# Variants of a minibinder against a PepSY domain-containing protein

Our target was a PepSY domain-containing protein from Limosilactobacillus.

Target sequence: MVSVLGLAGLAGYSAGYLLADRGLSSEQVLRHVINTFEANGEIIGTWIHKHPEKYPYQDSILRVYHGGFRQQVGYEILSYEFFVDRRTGTVVELQLTDSTEAK

Starting binder sequence: QSAEERRILRLLRRALREFREIMAATGRPPSERPVSVRAVQLSTGEIRYYRLPMPVAVPPPGEKADPVVFYERAGDDVYRFEIEIQ

Folding the sequences together gives this model.
């Protein structure tokens, strides 16, 4: 679509578009989230909606995966809820939804 | 019947509680619906299926609730539960 695309040769142009259109799977997104946050404490459980949903963001609509994880940090179990852009893997929203005392 | 089966059922009960809470966040009143579970033990690839009625907040008519996938650790193993309202 961009001018650079018109300069890329046909085979390279086609391959680039196919890869760009795939986006991440829910499992790839969840792995990314775990890898990003596990340094703060053991992630003891996760959940994720299987398919992406629409998410209004600024003047556009993103496709995001909606999920959550529970993490032990010291004496607490923290529950987080996230929304992650399917195309880029960017965490567009992360909320702490609960905090309970770990045993 | 085995210690392993009791462990799987304990993890499944937790996942079903969480699923019900996730569905309830939509704010719709619950109704009794069949819920299907596909459970995979990741260490062995073994698959188990469960189907049970339970009260859940369902989507509006004409829409399907999206399945929710849970990963629960148990020792050196992980169980993947895919849970869906039927």
């Amino acid at each position: 679509m961009v001018s650079v695309l018109g300069l890329a040769g046909l085979a390279g142009y086609s391959a680039g578009y196919l890869l760009a259109d795939r986006g991440l799977s829910s499992e790839q997104v969840l792995r990314h989230v775990i890898n990003t946050f596990e340094a703060n404490g053991e992630i003891i459980g996760t959940w994720i909606h299987k398919h992406p949903e629409k998410y209004p963001y600024q003047d556009s609509i993103l496709r995001v995966y909606h999920g959550g994880f529970r993490q032990q940090v010291g004496y607490e179990i923290l529950s987080y809820e996230f929304f992650v852009d399917r195309r880029t893997g960017t965490v567009v929203e992360l909320q702490l939804t609960d905090s309970t005392e770990a045993k | 019947q085995s210690a392993e089966e009791r462990r799987i059922l304990r993890l499944l009960r937790r996942a079903l509680r969480e699923f019900r809470e996730i569905m309830a966040a939509t704010g719709r009143p619950p109704s009794e619906r069949p819920v299907s579970v596909r459970a995979v033990q990741l260490s062995t690839g073994e698959i188990r299926y469960y189907r049970l009625p339970m009260p859940v907040a369902v989507p509006p008519p004409g829409e399907k609730a999206d399945p929710v996938v849970f990963y629960e650790r148990a020792g050196d193993d992980v169980y993947r539960f895919e849970i869906e309202i039927q």

All structures and effects described here were predicted by a model, and none was verified by experiment.

## D66F/R73I

We begin with D66F/R73I, which was predicted to bind far more weakly than the starting sequence. In a binder loop, D66 had hydrogen-bonded to target H51 and to the backbone of K50 and H51, whereas phenylalanine merely rested against H51. On the binder's third strand, R73I traded a salt bridge to target E42 for packing against target I44. The lost polar contacts probably mattered, though we cannot apportion the blame.

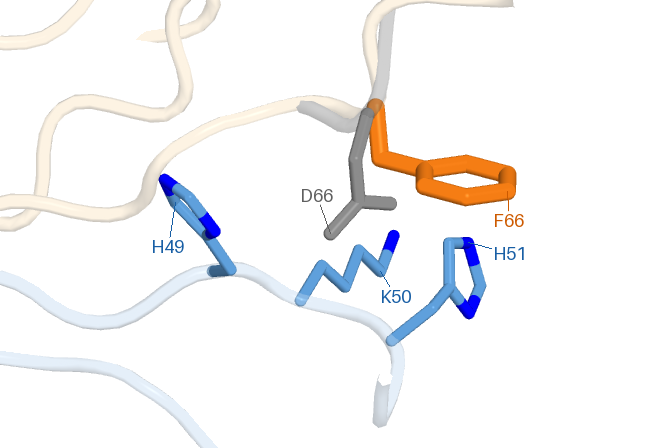
D66F beside target H49, K50 and H51, with the old side chain gray, the new one orange and target residues blue. These views use one predicted model apiece and draw its polar contacts as dashes; only those that persist from model to model count as bonds in the text.

## I22W/R80K

I22W/R80K brought a large predicted loss. Binder I22, in the first helix, had lain against target W47, while R80, on the fourth strand, had formed a salt bridge with target E27. The model could not place this variant reliably, so crowding by the larger tryptophan was only a guess.

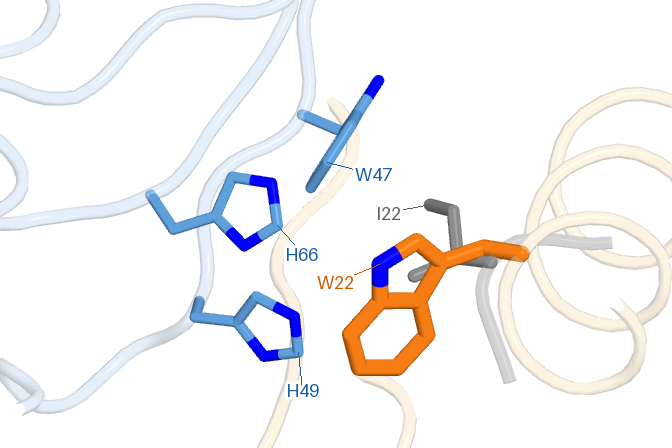
I22W overlaid on the parent's pose, with target W47, H49 and H66.

## V68K/V69M

The calculation strongly disfavored V68K/V69M. On the binder's third strand, V68 had nestled against target W47 and H49, and V69 had paired its backbone with target I48. No dependable binding arrangement emerged. A charged lysine may have suited that aromatic patch poorly, but the methionine could also have contributed.

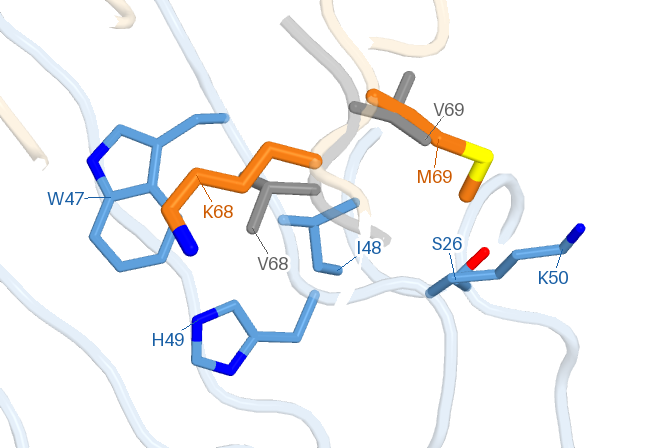
V68K/V69M near target W47, I48, H49 and K50.

## R14K

With R14K, the modelled interaction got weaker. Binder R14, in the first helix, had placed a positive charge near the positive target R70, and lysine did the same. The contacts left this loss unexplained.

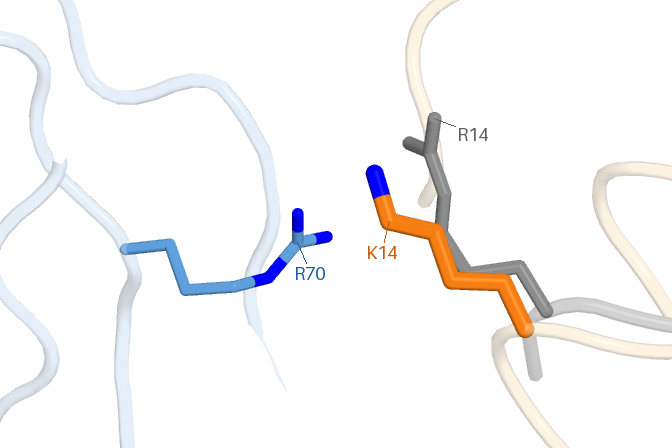
R14K beside target R70.

## V68E/F70P

Next came V68E/F70P, a large predicted loss. Both original binder residues had leaned on target W47, and the variant's position was uncertain. Think about the chemistry: glutamate puts a charge into a nonpolar contact, while proline removes an aromatic ring and tends to disrupt strands. Either could have been responsible.

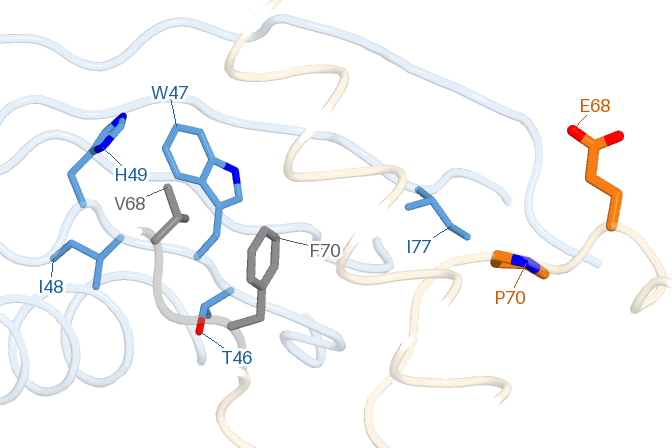
V68E/F70P superimposed on the parent's pose, near target T46, W47, I48 and H49.

## V68L

The V68L variant was predicted to bind more weakly. Leucine still touched target W47 and H49, so no missing contact accounted for the result. Perhaps valine, shorter and branched close to the backbone, fitted the space or the strand better.

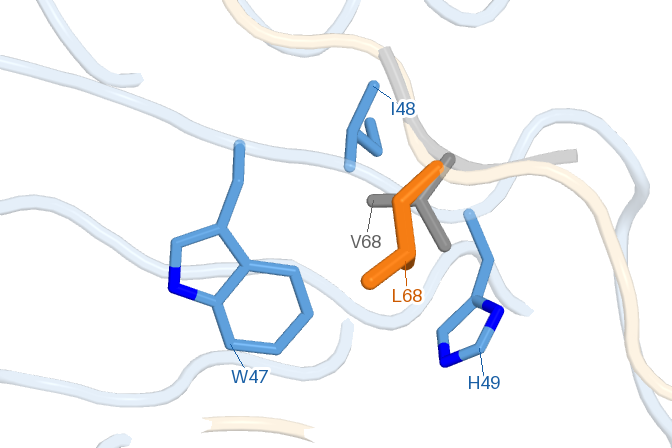
V68L with target W47, I48 and H49.

## D66Q

D66Q left predicted binding about the same and was not carried forward. Glutamine gave up the packing on target K50 and the hydrogen bond to the H51 side chain, but still bonded to the backbone of both. This suggested that binder position 66 could do without a negative charge while those backbone bonds remained.

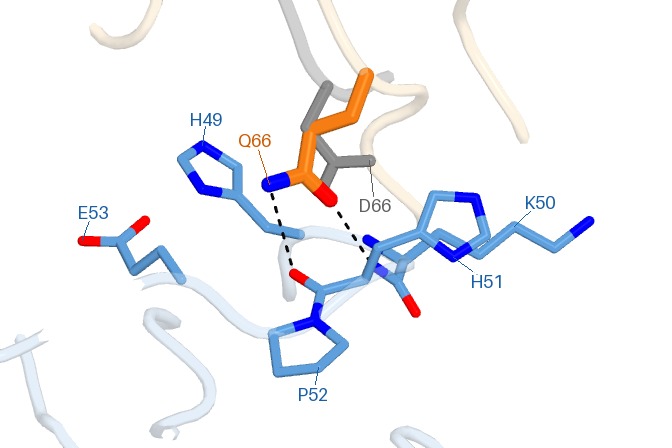
D66Q alongside target residues H49 through E53.

## R14E/Q41N

For R14E/Q41N, the modelled interaction became much weaker. You might expect glutamate to attract target R70, but binder E14 found no stable partner. Position 41, on the binder's first strand, had none before or after. Elsewhere, binder E18 gained a hydrogen bond to target W47, while binder D66 stopped packing on target K50 and binder R73 lost its bridge to target E42. The interface may have shifted, through either mutation or both.

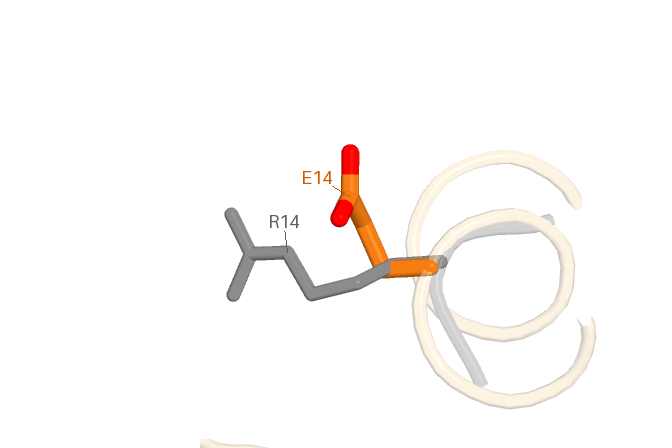
R14E, with the parent binder overlaid on the new pose and no target residue near enough to draw.

## R73K

R73K produced a predicted gain. Lysine preserved the salt bridge to target E42, and it added both packing and a backbone-to-backbone hydrogen bond with target I44. Its slimmer tip may have let the binder's third strand settle against the target's strand without sacrificing the charge pair. This variant became the parent sequence.

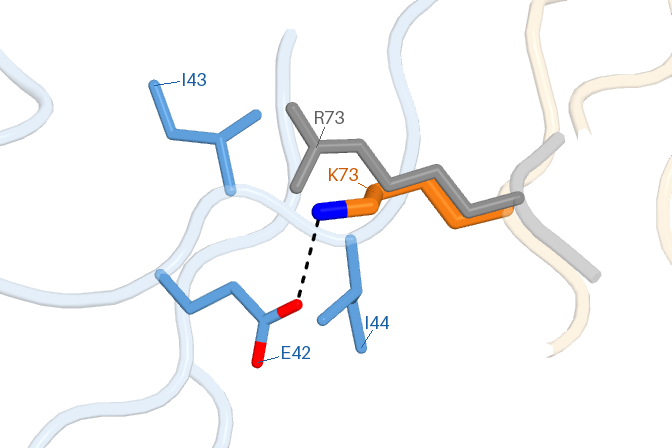
R73K next to target E42, I43 and I44.

## I8E/E18Q

The calculation favored I8E/E18Q over that parent. Both mutations lay in the binder's first helix. Position 8 made no lasting contact with the target in either form. Binder E18, bridged to target R70 in the starting design, only grazed target W47 and R70 in this parent, as did glutamine. The contacts explained neither the gain nor which mutation supplied it. Both joined R73K in the parent sequence.

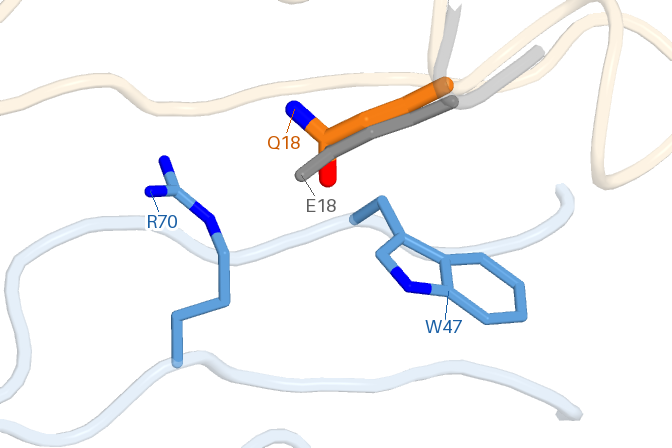
E18Q with target W47 and R70.

## E72W

E72W weakened the modelled interaction. On the binder's third strand, E72 had formed a salt bridge with target R70. Tryptophan instead lay against target I44, G45 and R70, and binder Y71 lost its packing on target E27. The added surface apparently did not repay the lost charge pair.

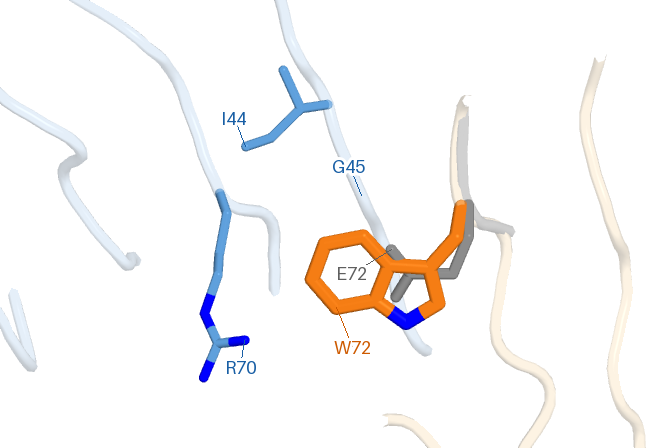
E72W among target I44, G45 and R70.

## E72K

At the same position, E72K was predicted to bind much more weakly than the parent sequence. Lysine made no persistent target contact, and packing was lost between binder Y71 and target E27, and between binder K73 and target I44. Taken together with E72W, this pointed to a preference for negative charge opposite target R70.

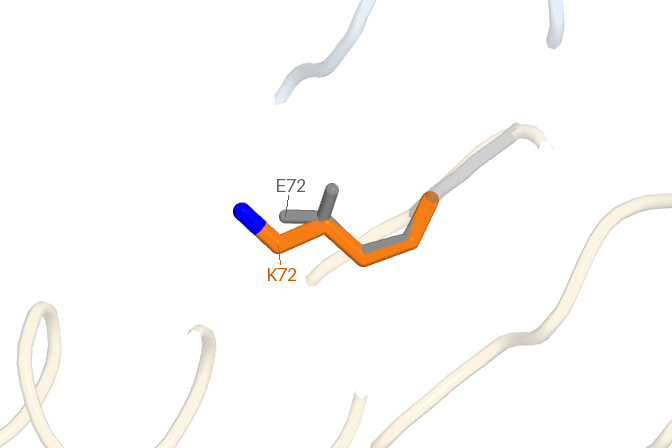
E72K, with the parent binder superimposed on the new pose and no target residue within drawing range.

## R14Q/Y71S

R14Q/Y71S made little predicted difference, so the parent sequence stayed. Serine lost binder Y71's hydrogen bond to target E27 and its packing on target E27 and L30, but kept the backbone pairing with target T46. Glutamine removed the positive charge near target R70, and packing on target H49 passed from binder V68 to D66. Either the tyrosine side chain mattered little, or opposing effects cancelled.

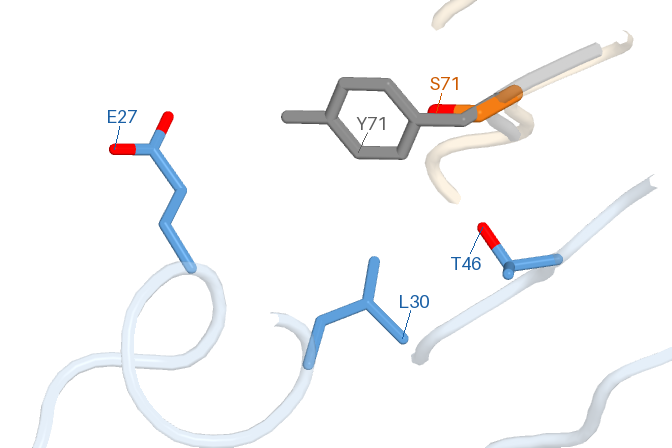
Y71S near target E27, L30 and T46.

## F70N

F70N was heavily disfavored by the calculation. Binder F70 had rested against target W47, and with a small, polar asparagine there, the model found no convincing complex. Because this mutation came alone, it gave us good reason to infer that the ring's packing was central to the interface.

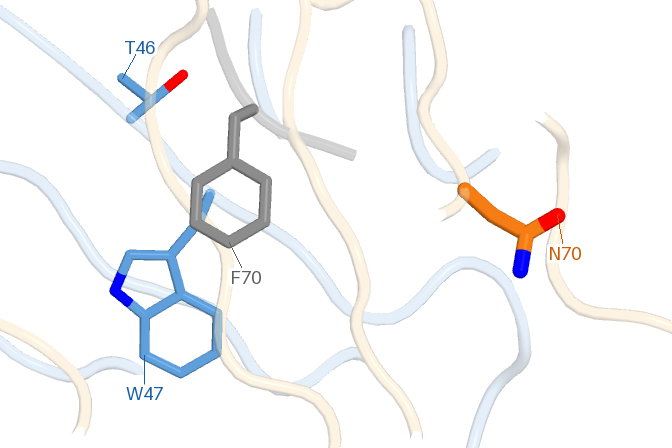
F70N laid over the parent's pose, with target T46 and W47.

## Q18N

A predicted loss followed from Q18N. Binder Q18 had brushed target W47 and R70, while asparagine, one carbon shorter, brushed only R70. Reach may have mattered, although such faint contacts made a thin explanation.

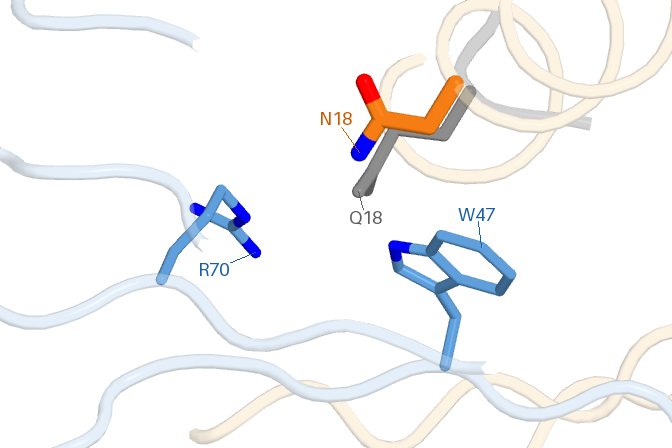
Q18N beside target W47 and R70.

## Y49D/D66N

Y49D/D66N was predicted to bind more tightly, and both mutations were kept. Binder position 49, on the second strand, had no regular target partner before or after. In the binder's loop, N66 retained the hydrogen bonds to the backbone of target K50 and H51. It gave up aspartate's other hydrogen bonds to target H49 and H51, but packed against H49 and made a backbone hydrogen bond with it. A short, neutral amide may have suited this loop, though we cannot separate its effect from that of Y49D.

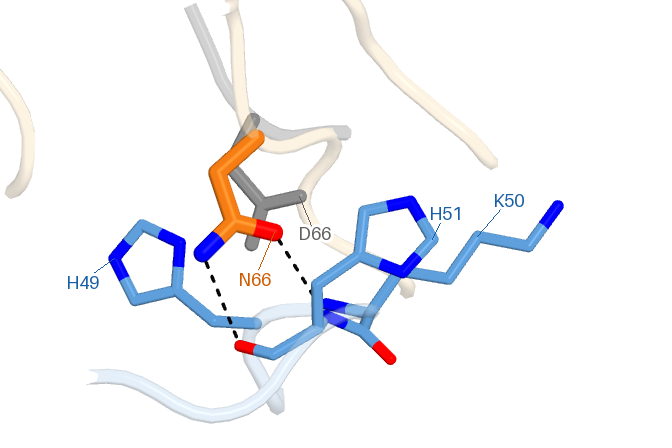
D66N with target H49, K50 and H51.

## The design carrying I8E/E18Q/Y49D/D66N/R73K

The best design in the series combined I8E/E18Q/Y49D/D66N/R73K. It was predicted to bind far more tightly than the start, and its interface was modelled with confidence.

Final binder sequence: QSAEERRELRLLRRALRQFREIMAATGRPPSERPVSVRAVQLSTGEIRDYRLPMPVAVPPPGEKANPVVFYEKAGDDVYRFEIEIQ

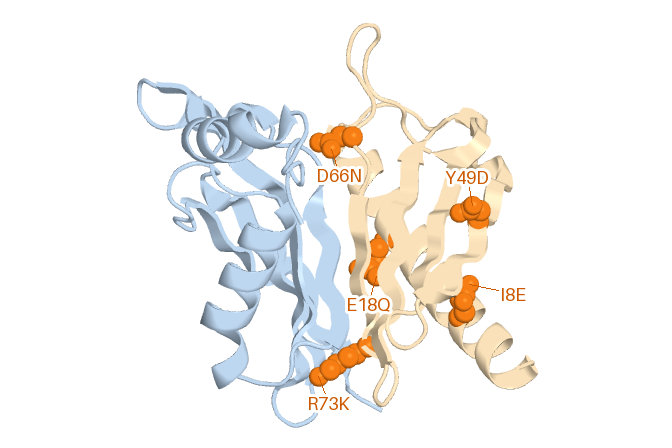
The whole final complex, with the target pale blue, the binder pale orange and the side chains that differ from the start as orange spheres.

So what did this target want? The predictions favored a binder that paired backbone to backbone with it, with binder P67, V69, Y71 and K73 meeting target K50, I48, T46 and I44, respectively. Around target W47 they favored nonpolar binder side chains: I22, a compact valine at 68 and, most clearly, the phenylalanine at 70.

Complementary charges surrounded that core. The calculation preferred glutamate at binder position 72, facing target R70, and lysine at 73, facing target E42. Binder R80 and E82 kept salt bridges to target E27 and K50, though neither was tested alone. At binder position 66, it favored a polar side chain able to hydrogen-bond to the target's loop backbone. For less clear reasons, it also preferred arginine to lysine at binder position 14, and glutamine to asparagine at 18.

The predictions argued against stripping the ring from binder position 70, removing or reversing the charge at 72, and enlarging 68. Charge at 68, proline at 70 and bulky aromatics at 22 or 66 also looked risky, although each appeared only alongside a second mutation.